# Designing a minibinder for MipA

The target is the structural protein MipA from Gammaproteobacteria.

Target sequence: MQSSFTAARCLDTAAIRRAASTLTIIGLALPLTALATGKQADDDSFWEIGLGVVSSQEAYTGMDSDIMPLPIVAFENRYIQLSGPELALKLPSYEFSDSNEFNFSIFGRYDFLGYEEGDAHILDGMEGRDGGFWAGFKTEWQNSFADISAEFATEAAGDSKGSSFNLAIEKTWLFKENFMLTPRLTANWLDSHYIDYYYGVRKNEVTVGRGYYNGKTGFNVEVGVLGGYVFEQKHFVLLDVGITSLASEIKDSPLVDSSTESSIAFGYLYRF

Starting binder: MSEKEKKIKEILEKWLKIGEKGGRRKLNHKLLREALKLSDDPEIKRRLRRVLRMPNQPMNEFEAVEIIKEIIEELKKR

Predicted starting complex, target first:
């Protein structure tokens, strides 16, 4: 099975990876040689590697849920954060009280979005849609109540030329020093270029049963939860579940017969 | 246990209690800096510096709590 990376799988995975700090752990990749050349005594560096699987139910009509394996590599220090396909440069943070911190970064990320003709019957005769490289700005407000984040991103290299804005709130509870639970709520604005590219139908793609569609700006809402368990303080087992309510502008597409998308991800990480 | 070591232990126990009241332990750098300033043990200072330098993320908090608990247990044995 050599199917192309599907839009819902990439979208759900990318939303999970972008919106919550703990989700960046599941969808990561890094060359092992960078780990081998890292300083052994550097207390400012934090490394994790692992492997996960993601299963997504996408909104495209008739698209099957597939299990996708994901290599996970994370690195972070005072200046950068590498989270799989995302590299962020940390800007100066601001701590204005003992319980309040603002973090800022700029980032580049590859989003694994899109589909190929053979991925579902509704997509037969469609030109393939690909992911691309996105760049943006991210701010996070960490306080005693919750973590609140905002992200603006635009596709810097790729075919959609889309832009997105993401606003998320999440809160982490830690129990008995070995269990973590992080519910989240995310709102994701997607511009007309994004929705038209992934959910639009061009005139030369029209068939009986699939009409012309010009995508427009829309707004998705996701609710999800990440659970984690630490063993011997170095082994992490993670489970993530998310459900997205789709924008009406996505649901109106001839390619889509669902009002929701869902995902479940499971992963194991080792922390150096 | 010296008077400095008792004070360090008290500070670190206070830091741990932040999570029990719904606070984020990693965000309270003031308590950790006080403990660091009082410590004469190079190994305890190194471990406190590591906790102070950690980014505020949930996975780091597991390691931070473990380090602080280990310091407290070591001080109890003195």
């Amino acid at each position: 099975m050599q199917s192309s990376f599907t839009a819902a799988r990439c979208l759900d995975t990318a939303a999970i990876r972008r919106a919550a700090s703990t989700l960046t752990i599941i969808g990561l990749a890094l060359p092992l040689t960078a780990l081998a050349t890292g300083k052994q005594a550097d207390d400012d560096s934090f490394w994790e590697i692992g492997l996960g699987v993601v299963s997504s139910q996408e909104a495209y009509t008739g698209m099957d849920s597939d299990i996708m394996p994901l290599p996970i590599v994370a690195f972070e220090n005072r200046y950068i954060q590498l989270s799989g396909p995302e590299l962020a440069l940390k800007l100066p943070s601001y701590e204005f009280s003992d319980s309040n911190e603002f973090n800022f970064s700029i980032f580049g990320r590859y989003d694994f979005l899109g589909y190929e003709e053979g991925d579902a019957h509704i997509l037969d005769g469609m030109e393939g849609r690909d992911g691309g490289f996105w760049a943006g700005f991210k701010t996070e407000w960490q306080n005693s109540f919750a973590d609140i984040s905002a992200e603006f991103a635009t596709e810097a290299a790729g075919d959609s030329k889309g832009s997105s804005f993401n606003l998320a709130i999440e809160k982490t509870w830690l129990f008995k020093e070995n269990f973590m639970l992080t519910p989240r709520l995310t709102a994701n604005w997607l511009d007309s270029h994004y929705i038209d590219y992934y959910y639009g139908v061009r005139k030369n793609e029209v068939t009986v049963g699939r009409g012309y569609y010009n995508g427009k700006t829309g707004f998705n809402v996701e609710v999800g939860v990440l659970g984690g368990y630490v063993f011997e303080q170095k082994h992490f087992v993670l489970l993530d579940v998310g459900i997205t309510s789709l924008a009406s502008e996505i649901k109106d597409s001839p390619l889509v017969d669902s009002s929701t998308e869902s995902s479940i991800a499971f992963g194991y990480l080792y922390r150096f | 246990m010296s008077e400095k070591e008792k004070k360090i232990k008290e500070i670190l126990e206070k830091w741990l209690k932040i999570g029990e009241k719904g606070g984020r332990r990693k965000l309270n750098h003031k308590l950790l800096r006080e403990a660091l300033k009082l410590s004469d043990d190079p190994e305890i200072k190194r471990r406190l510096r590591r906790v102070l330098r950690m980014p505020n993320q949930p996975m780091n908090e597991f390691e931070a709590v473990e380090i602080i608990k280990e310091i407290i247990e070591e001080l109890k044995k003195r």

Every structure and outcome here is computed, and none comes from a laboratory measurement.

## 1. What does R24S+R50Q do to the starting binder?

Prediction: affinity is expected to fall relative to the starting binder, which remains the template, the best design so far. In a binder loop, Ser24 loses arginine's salt bridge to target Asp147. In helix 3, Gln50 keeps a backbone hydrogen bond to target Asp43 but leaves Phe46. Either loss could matter.

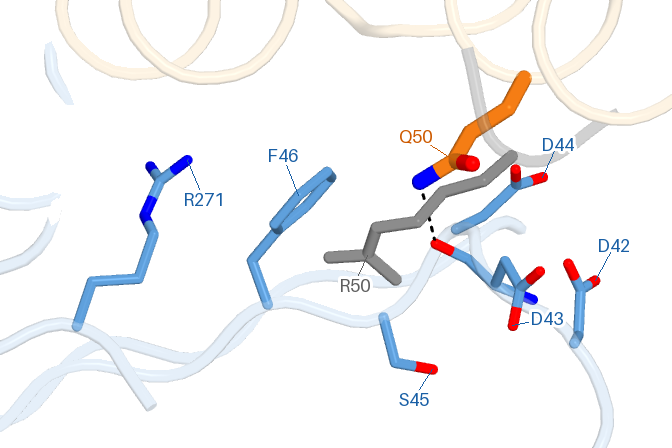
R50Q near target Asp43, Phe46 and Arg271, with the old side chain gray, the new one orange and target residues blue. In every panel, a dashed line is a polar contact in that particular model; a bond that most other predictions lack is treated as absent in the text.

## 2. How does G22W+R24E+R46K+E61Y fare?

Prediction: modelled affinity decreases, so the template stays. The binder shifts, its loop resting Trp22 on target Phe175, while Tyr61 in helix 4 holds on to target Leu174. Glu24 and, in helix 3, Lys46 lose the salt bridges to target Asp147 and Asp43. Arg25 takes over the first, but the new contacts apparently fail to compensate.

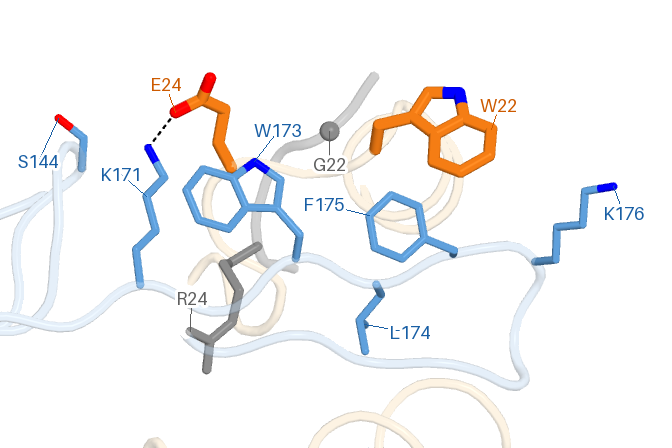
G22W and R24E near target Ser144, Lys171 and Phe175, with the old binder laid onto the new pose.

## 3. What happens with L27Y+V65I?

Prediction: computed affinity holds roughly steady, and neither change is kept. The binder's loop residue Leu27 lies against target Ser99, Gln142 and Asn143. Tyrosine retains only Gln142, but hydrogen bonds to Asp147, perhaps an even trade. Position 65 in helix 4 merely grazes the target with either side chain.

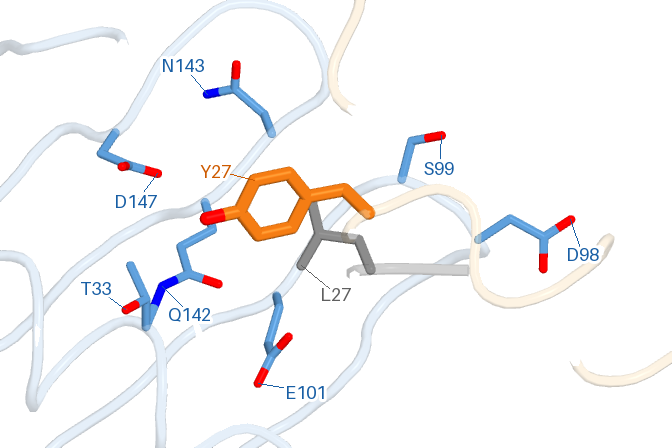
L27Y near target Ser99, Gln142, Asn143 and Asp147.

## 4. What is the effect of H29F?

Prediction: expected affinity is about the same, and the template stands. Histidine in this binder loop hydrogen bonds to target Glu95, whereas phenylalanine can only lean on it. That bond appears dispensable.

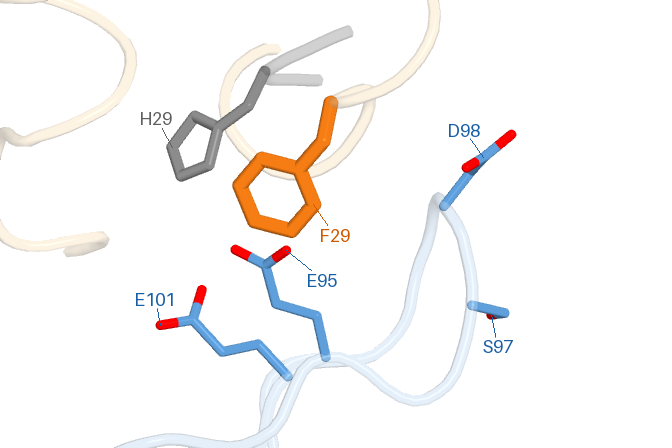
H29F near target Glu95, Ser97 and Asp98.

## 5. Where does R46H+N56R+F62Q+E63W lead?

Prediction: expected affinity falls sharply, and the design is dropped. It has no reliable placement on the target, so only the old contacts offer clues. Binder Phe62 in helix 4 occupies a largely hydrophobic patch, a poor match for polar glutamine. Arg46 and Glu63 form salt bridges with target Asp43 and Arg271, and loop residue Asn56 hydrogen bonds to target Glu101 and Gln142. The design disturbs all of these at once.

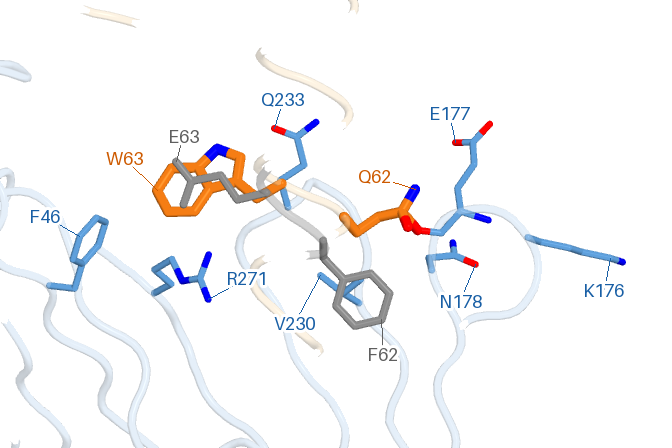
F62Q and E63W with target Glu177, Asn178, Val230 and Arg271.

## 6. How does N28K+E61D compare?

Prediction: this pair is expected to reduce affinity and is set aside. In the binder's loop, Asn28 only brushes target Asp98, and lysine finds no lasting partner. The shorter Asp61 still reaches target Leu174. However, the binder moves and Arg24 loses its salt bridge to target Asp147, so the cost may be indirect.

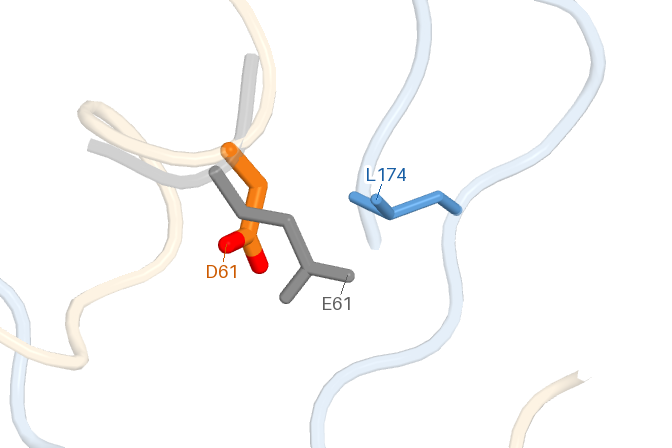
E61D beside target Leu174.

## 7. What does F62A do by itself?

Prediction: modelled affinity falls, and Phe62 stays. From binder helix 4, the ring contacts target Leu174, Glu177, Asn178, Phe179, Met180, Val230 and Phe236. Alanine reaches only Val230. Because this change comes alone, it is good evidence that the patch favors a large side chain, probably for the nonpolar surface it buries.

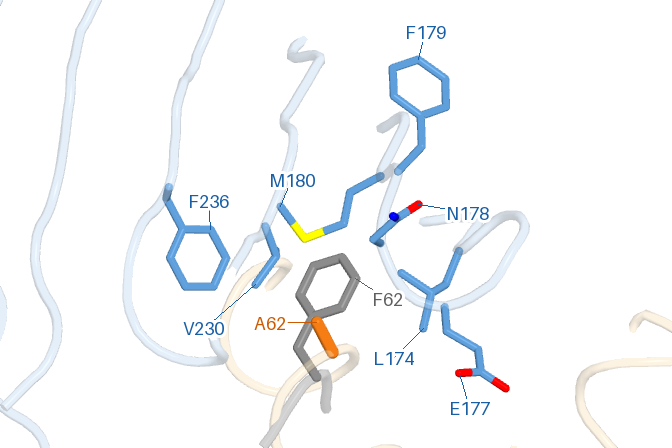
F62A among target Leu174, Phe179, Met180, Val230 and Phe236.

## 8. What comes of R53K+M59R+E66D+L75I?

Prediction: there is little change in computed affinity, so the template remains. In binder helix 4, Arg59 preserves methionine's packing on target Phe236 and Leu269 and forms a salt bridge with Glu48, but also approaches positively charged Arg271. In helix 3, Lys53 loses the salt bridge to target Asp44. Gains and losses may cancel. Asp66 still meets target Gln233, and position 75 stays off the interface.

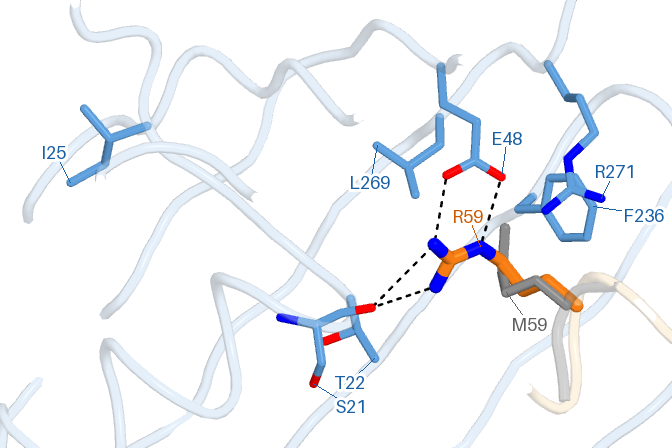
M59R near target Glu48, Phe236, Leu269 and Arg271.

## 9. What about R50Q+Q57N?

Prediction: modelled affinity rises, and this design becomes the template. In the loop before binder helix 4, Gln57 hardly reaches the target, while the shorter Asn57 hydrogen bonds to target Thr6 and Glu76. Gln50 gives up contact with target Phe46 but removes a positive charge near Arg271. R50Q also appeared in design 1, making Asn57 the likelier contributor, though neither change is tested alone.

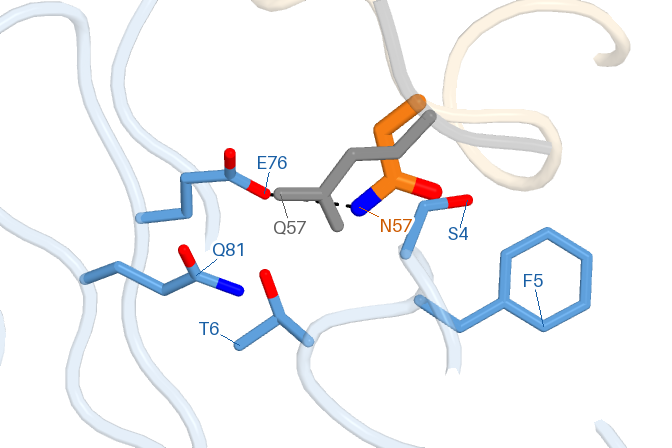
Q57N near target Phe5, Thr6, Glu76 and Gln81.

## 10. How does R25Q+K30F+R33M+V65L turn out?

Prediction: expected affinity decreases steeply, and the template is kept. No dependable bound structure emerges. In the template's helix 2, Lys30 contacts target Asp98 and Arg33 forms salt bridges with target Glu95 and Asp98. Stripping positive charge from beside this acidic stretch may hurt, but the changes at loop position 25 and at position 65, next to target Glu177, could contribute too.

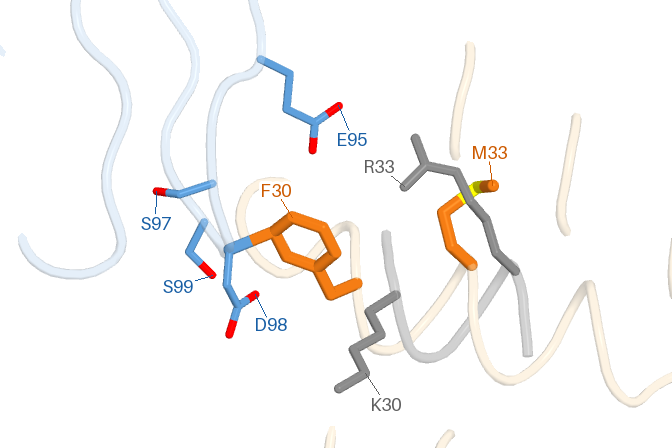
K30F and R33M with target Glu95, Ser97 and Asp98.

## 11. What follows from P55K+E63I?

Prediction: these changes are expected to reduce affinity greatly, and both are discarded. The binder's loop residue Pro55 nestles against target Phe46, Glu76 and Asn77. Lysine trades that fit for a salt bridge with Glu76, while nearing the like-charged Lys90. Ile63 touches target Phe236 and Arg271 but cannot replace glutamate's salt bridge. The binder shifts, possibly because it loses both proline's rigidity and that charge pair.

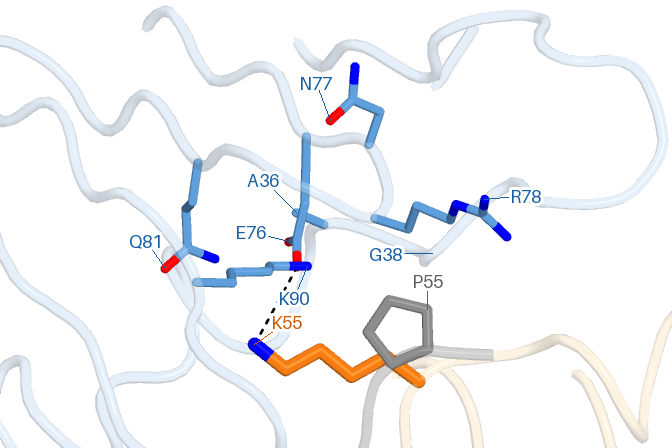
P55K near target Glu76, Asn77 and Lys90.

## 12. What does K30P do alone?

Prediction: computed affinity increases, giving a new template. Pro30 in binder helix 2 still rests on target Asp98, without the former backbone hydrogen bond. The preceding loop rearranges: Gly22 forms a backbone-to-backbone hydrogen bond with target Leu174, and Arg24 leaves target Asp147 for Thr172 and Leu174. Proline restricts the backbone and may favor this loop shape. Evidently position 30 does not need a positive charge.

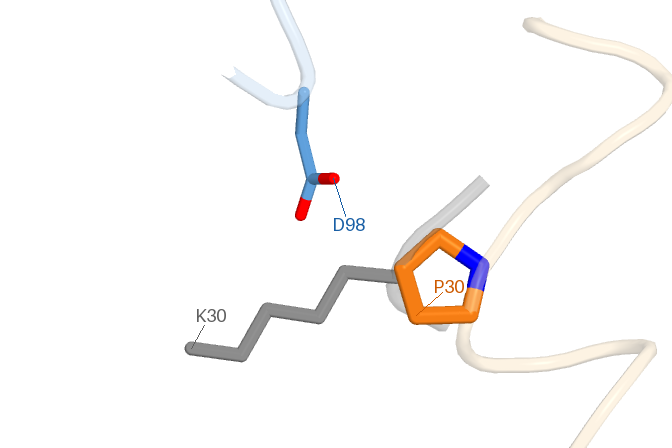
K30P beside target Asp98.

## 13. How does R24W+P55E+N56Y+V65N perform?

Prediction: a large fall in affinity is expected, so the template stands. The binder repositions, with Trp24 moving to target Ser99, Glu101 and Gln142, and Gly22 losing its backbone bond. Glu55 pairs with target Lys90 but leaves Phe46 and sits near negative Glu76. Tyr56 meets target Ser3, and Asn65 makes little contact. Both charges have now fared poorly at position 55, though always alongside other changes.

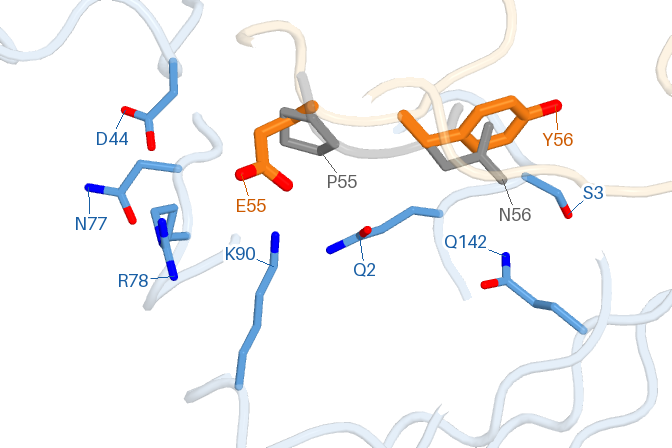
P55E and N56Y near target Ser3, Asn77, Lys90 and Gln142.

## 14. What is the result of R24Q+E63D?

Prediction: modelled affinity falls, and neither change carries forward. Binder Gln24 keeps target Thr172 but loses Leu174. The shorter Asp63 retains the salt bridge to target Arg271. Reduced loop packing or a less favorable bridge geometry could each explain the decline.

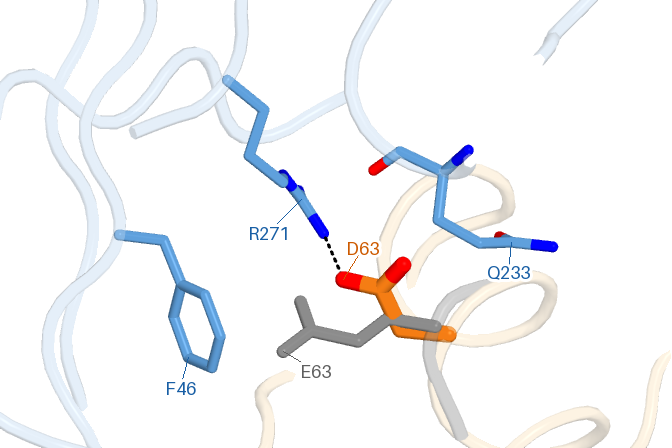
E63D near target Phe46, Gln233 and Arg271.

## 15. Where does I18L+S39T+Q50R+N57Q land?

Prediction: expected affinity barely moves, leaving the template in place. Binder positions 18, in helix 1, and 39, in a loop, have no stable target contact. Gln57 loses the hydrogen bond to target Glu76, while Arg50 regains target Phe46 and the Asp43 backbone. This reverses design 9 without a clear cost, so that earlier benefit may depend on context.

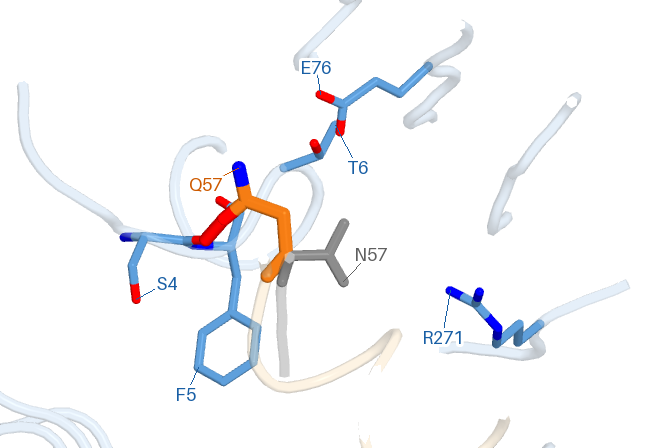
N57Q near target Phe5, Thr6 and Glu76.

## 16. What happens with R33K+L48I+Q50R+M59F?

Prediction: the combination is expected to enhance affinity and becomes the template. In the previous template, Met59 packs only against target Phe236. Phe59 spreads across Phe5, Ala7, Glu48, Met180, Phe236, Leu238 and Leu269, a mostly nonpolar pocket well suited to an aromatic ring. Binder Arg50 returns to target Phe46, while Lys33 and Ile48 make no lasting contact. Phe59 is the most plausible source of the gain, although it is not isolated.

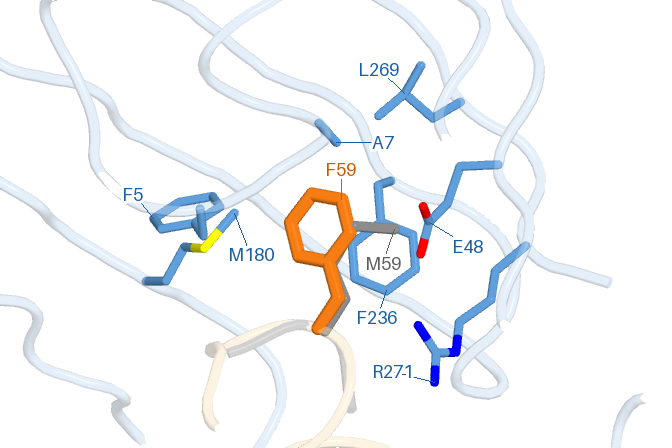
M59F among target Phe5, Ala7, Met180, Phe236 and Leu269.

## 17. What does N60F do on its own?

Prediction: computed affinity decreases sharply, and Asn60 is retained. This helix 4 residue lies against target Phe46 and hydrogen bonds to Arg271. Phenylalanine touches both but loses the side-chain bond, although Phe59's backbone now bonds to Arg271. Binder Arg53 and Asn57 also lose their polar links to target Asp44 and Glu76, suggesting that the bulky ring unsettles its neighbors.

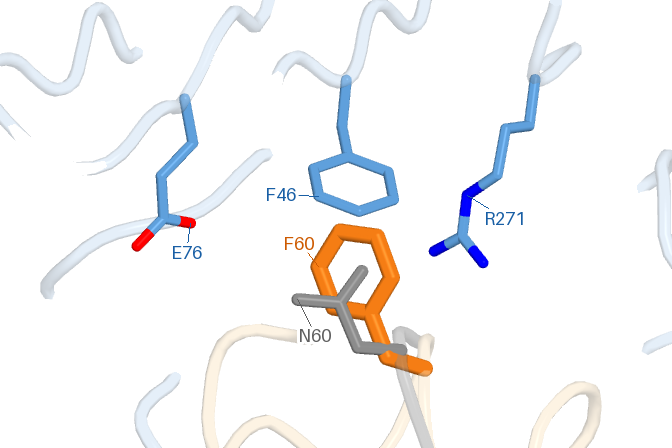
N60F near target Phe46, Glu76 and Arg271.

## The final design

Design 16 is the best overall, with a confidently modelled interface and predicted affinity far above the start. It carries K30P+R33K+L48I+Q57N+M59F, with position 50 back to arginine.

Final binder: MSEKEKKIKEILEKWLKIGEKGGRRKLNHPLLKEALKLSDDPEIKRRIRRVLRMPNNPFNEFEAVEIIKEIIEELKKR

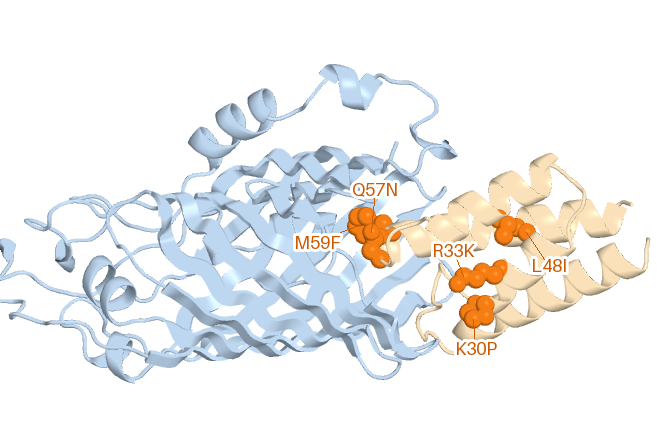
The final complex, with the target pale blue, the binder pale orange and side chains that differ from the start as orange spheres.

## What MipA wants from a binder

The predictions favor large hydrophobic side chains at binder positions 59 and 62, in helix 4. Phe59 fills the pocket around target Phe5, Phe236, Leu238 and Leu269, while Phe62 covers target Leu174, Met180 and Val230.

Around this core, they favor a compact, polar Asn60 and an acidic Glu63, both facing target Arg271. Binder Pro55 fits against target Phe46, and Asn57 hydrogen bonds to target Glu76, though glutamine can serve there. Salt bridges from binder Arg53 to target Asp44 and Lys69 to target Glu177 flank the site, but their individual value is untested. Farther along, Pro30 appears to help the preceding loop place Gly22 and Arg24 against target Leu174.

The clearest changes to avoid are shrinking Phe62 and putting a bulky ring at position 60. Charged replacements for Pro55 and substitutions at Arg24 or Glu63 also accompany lower predicted affinity, though only in combination with other changes.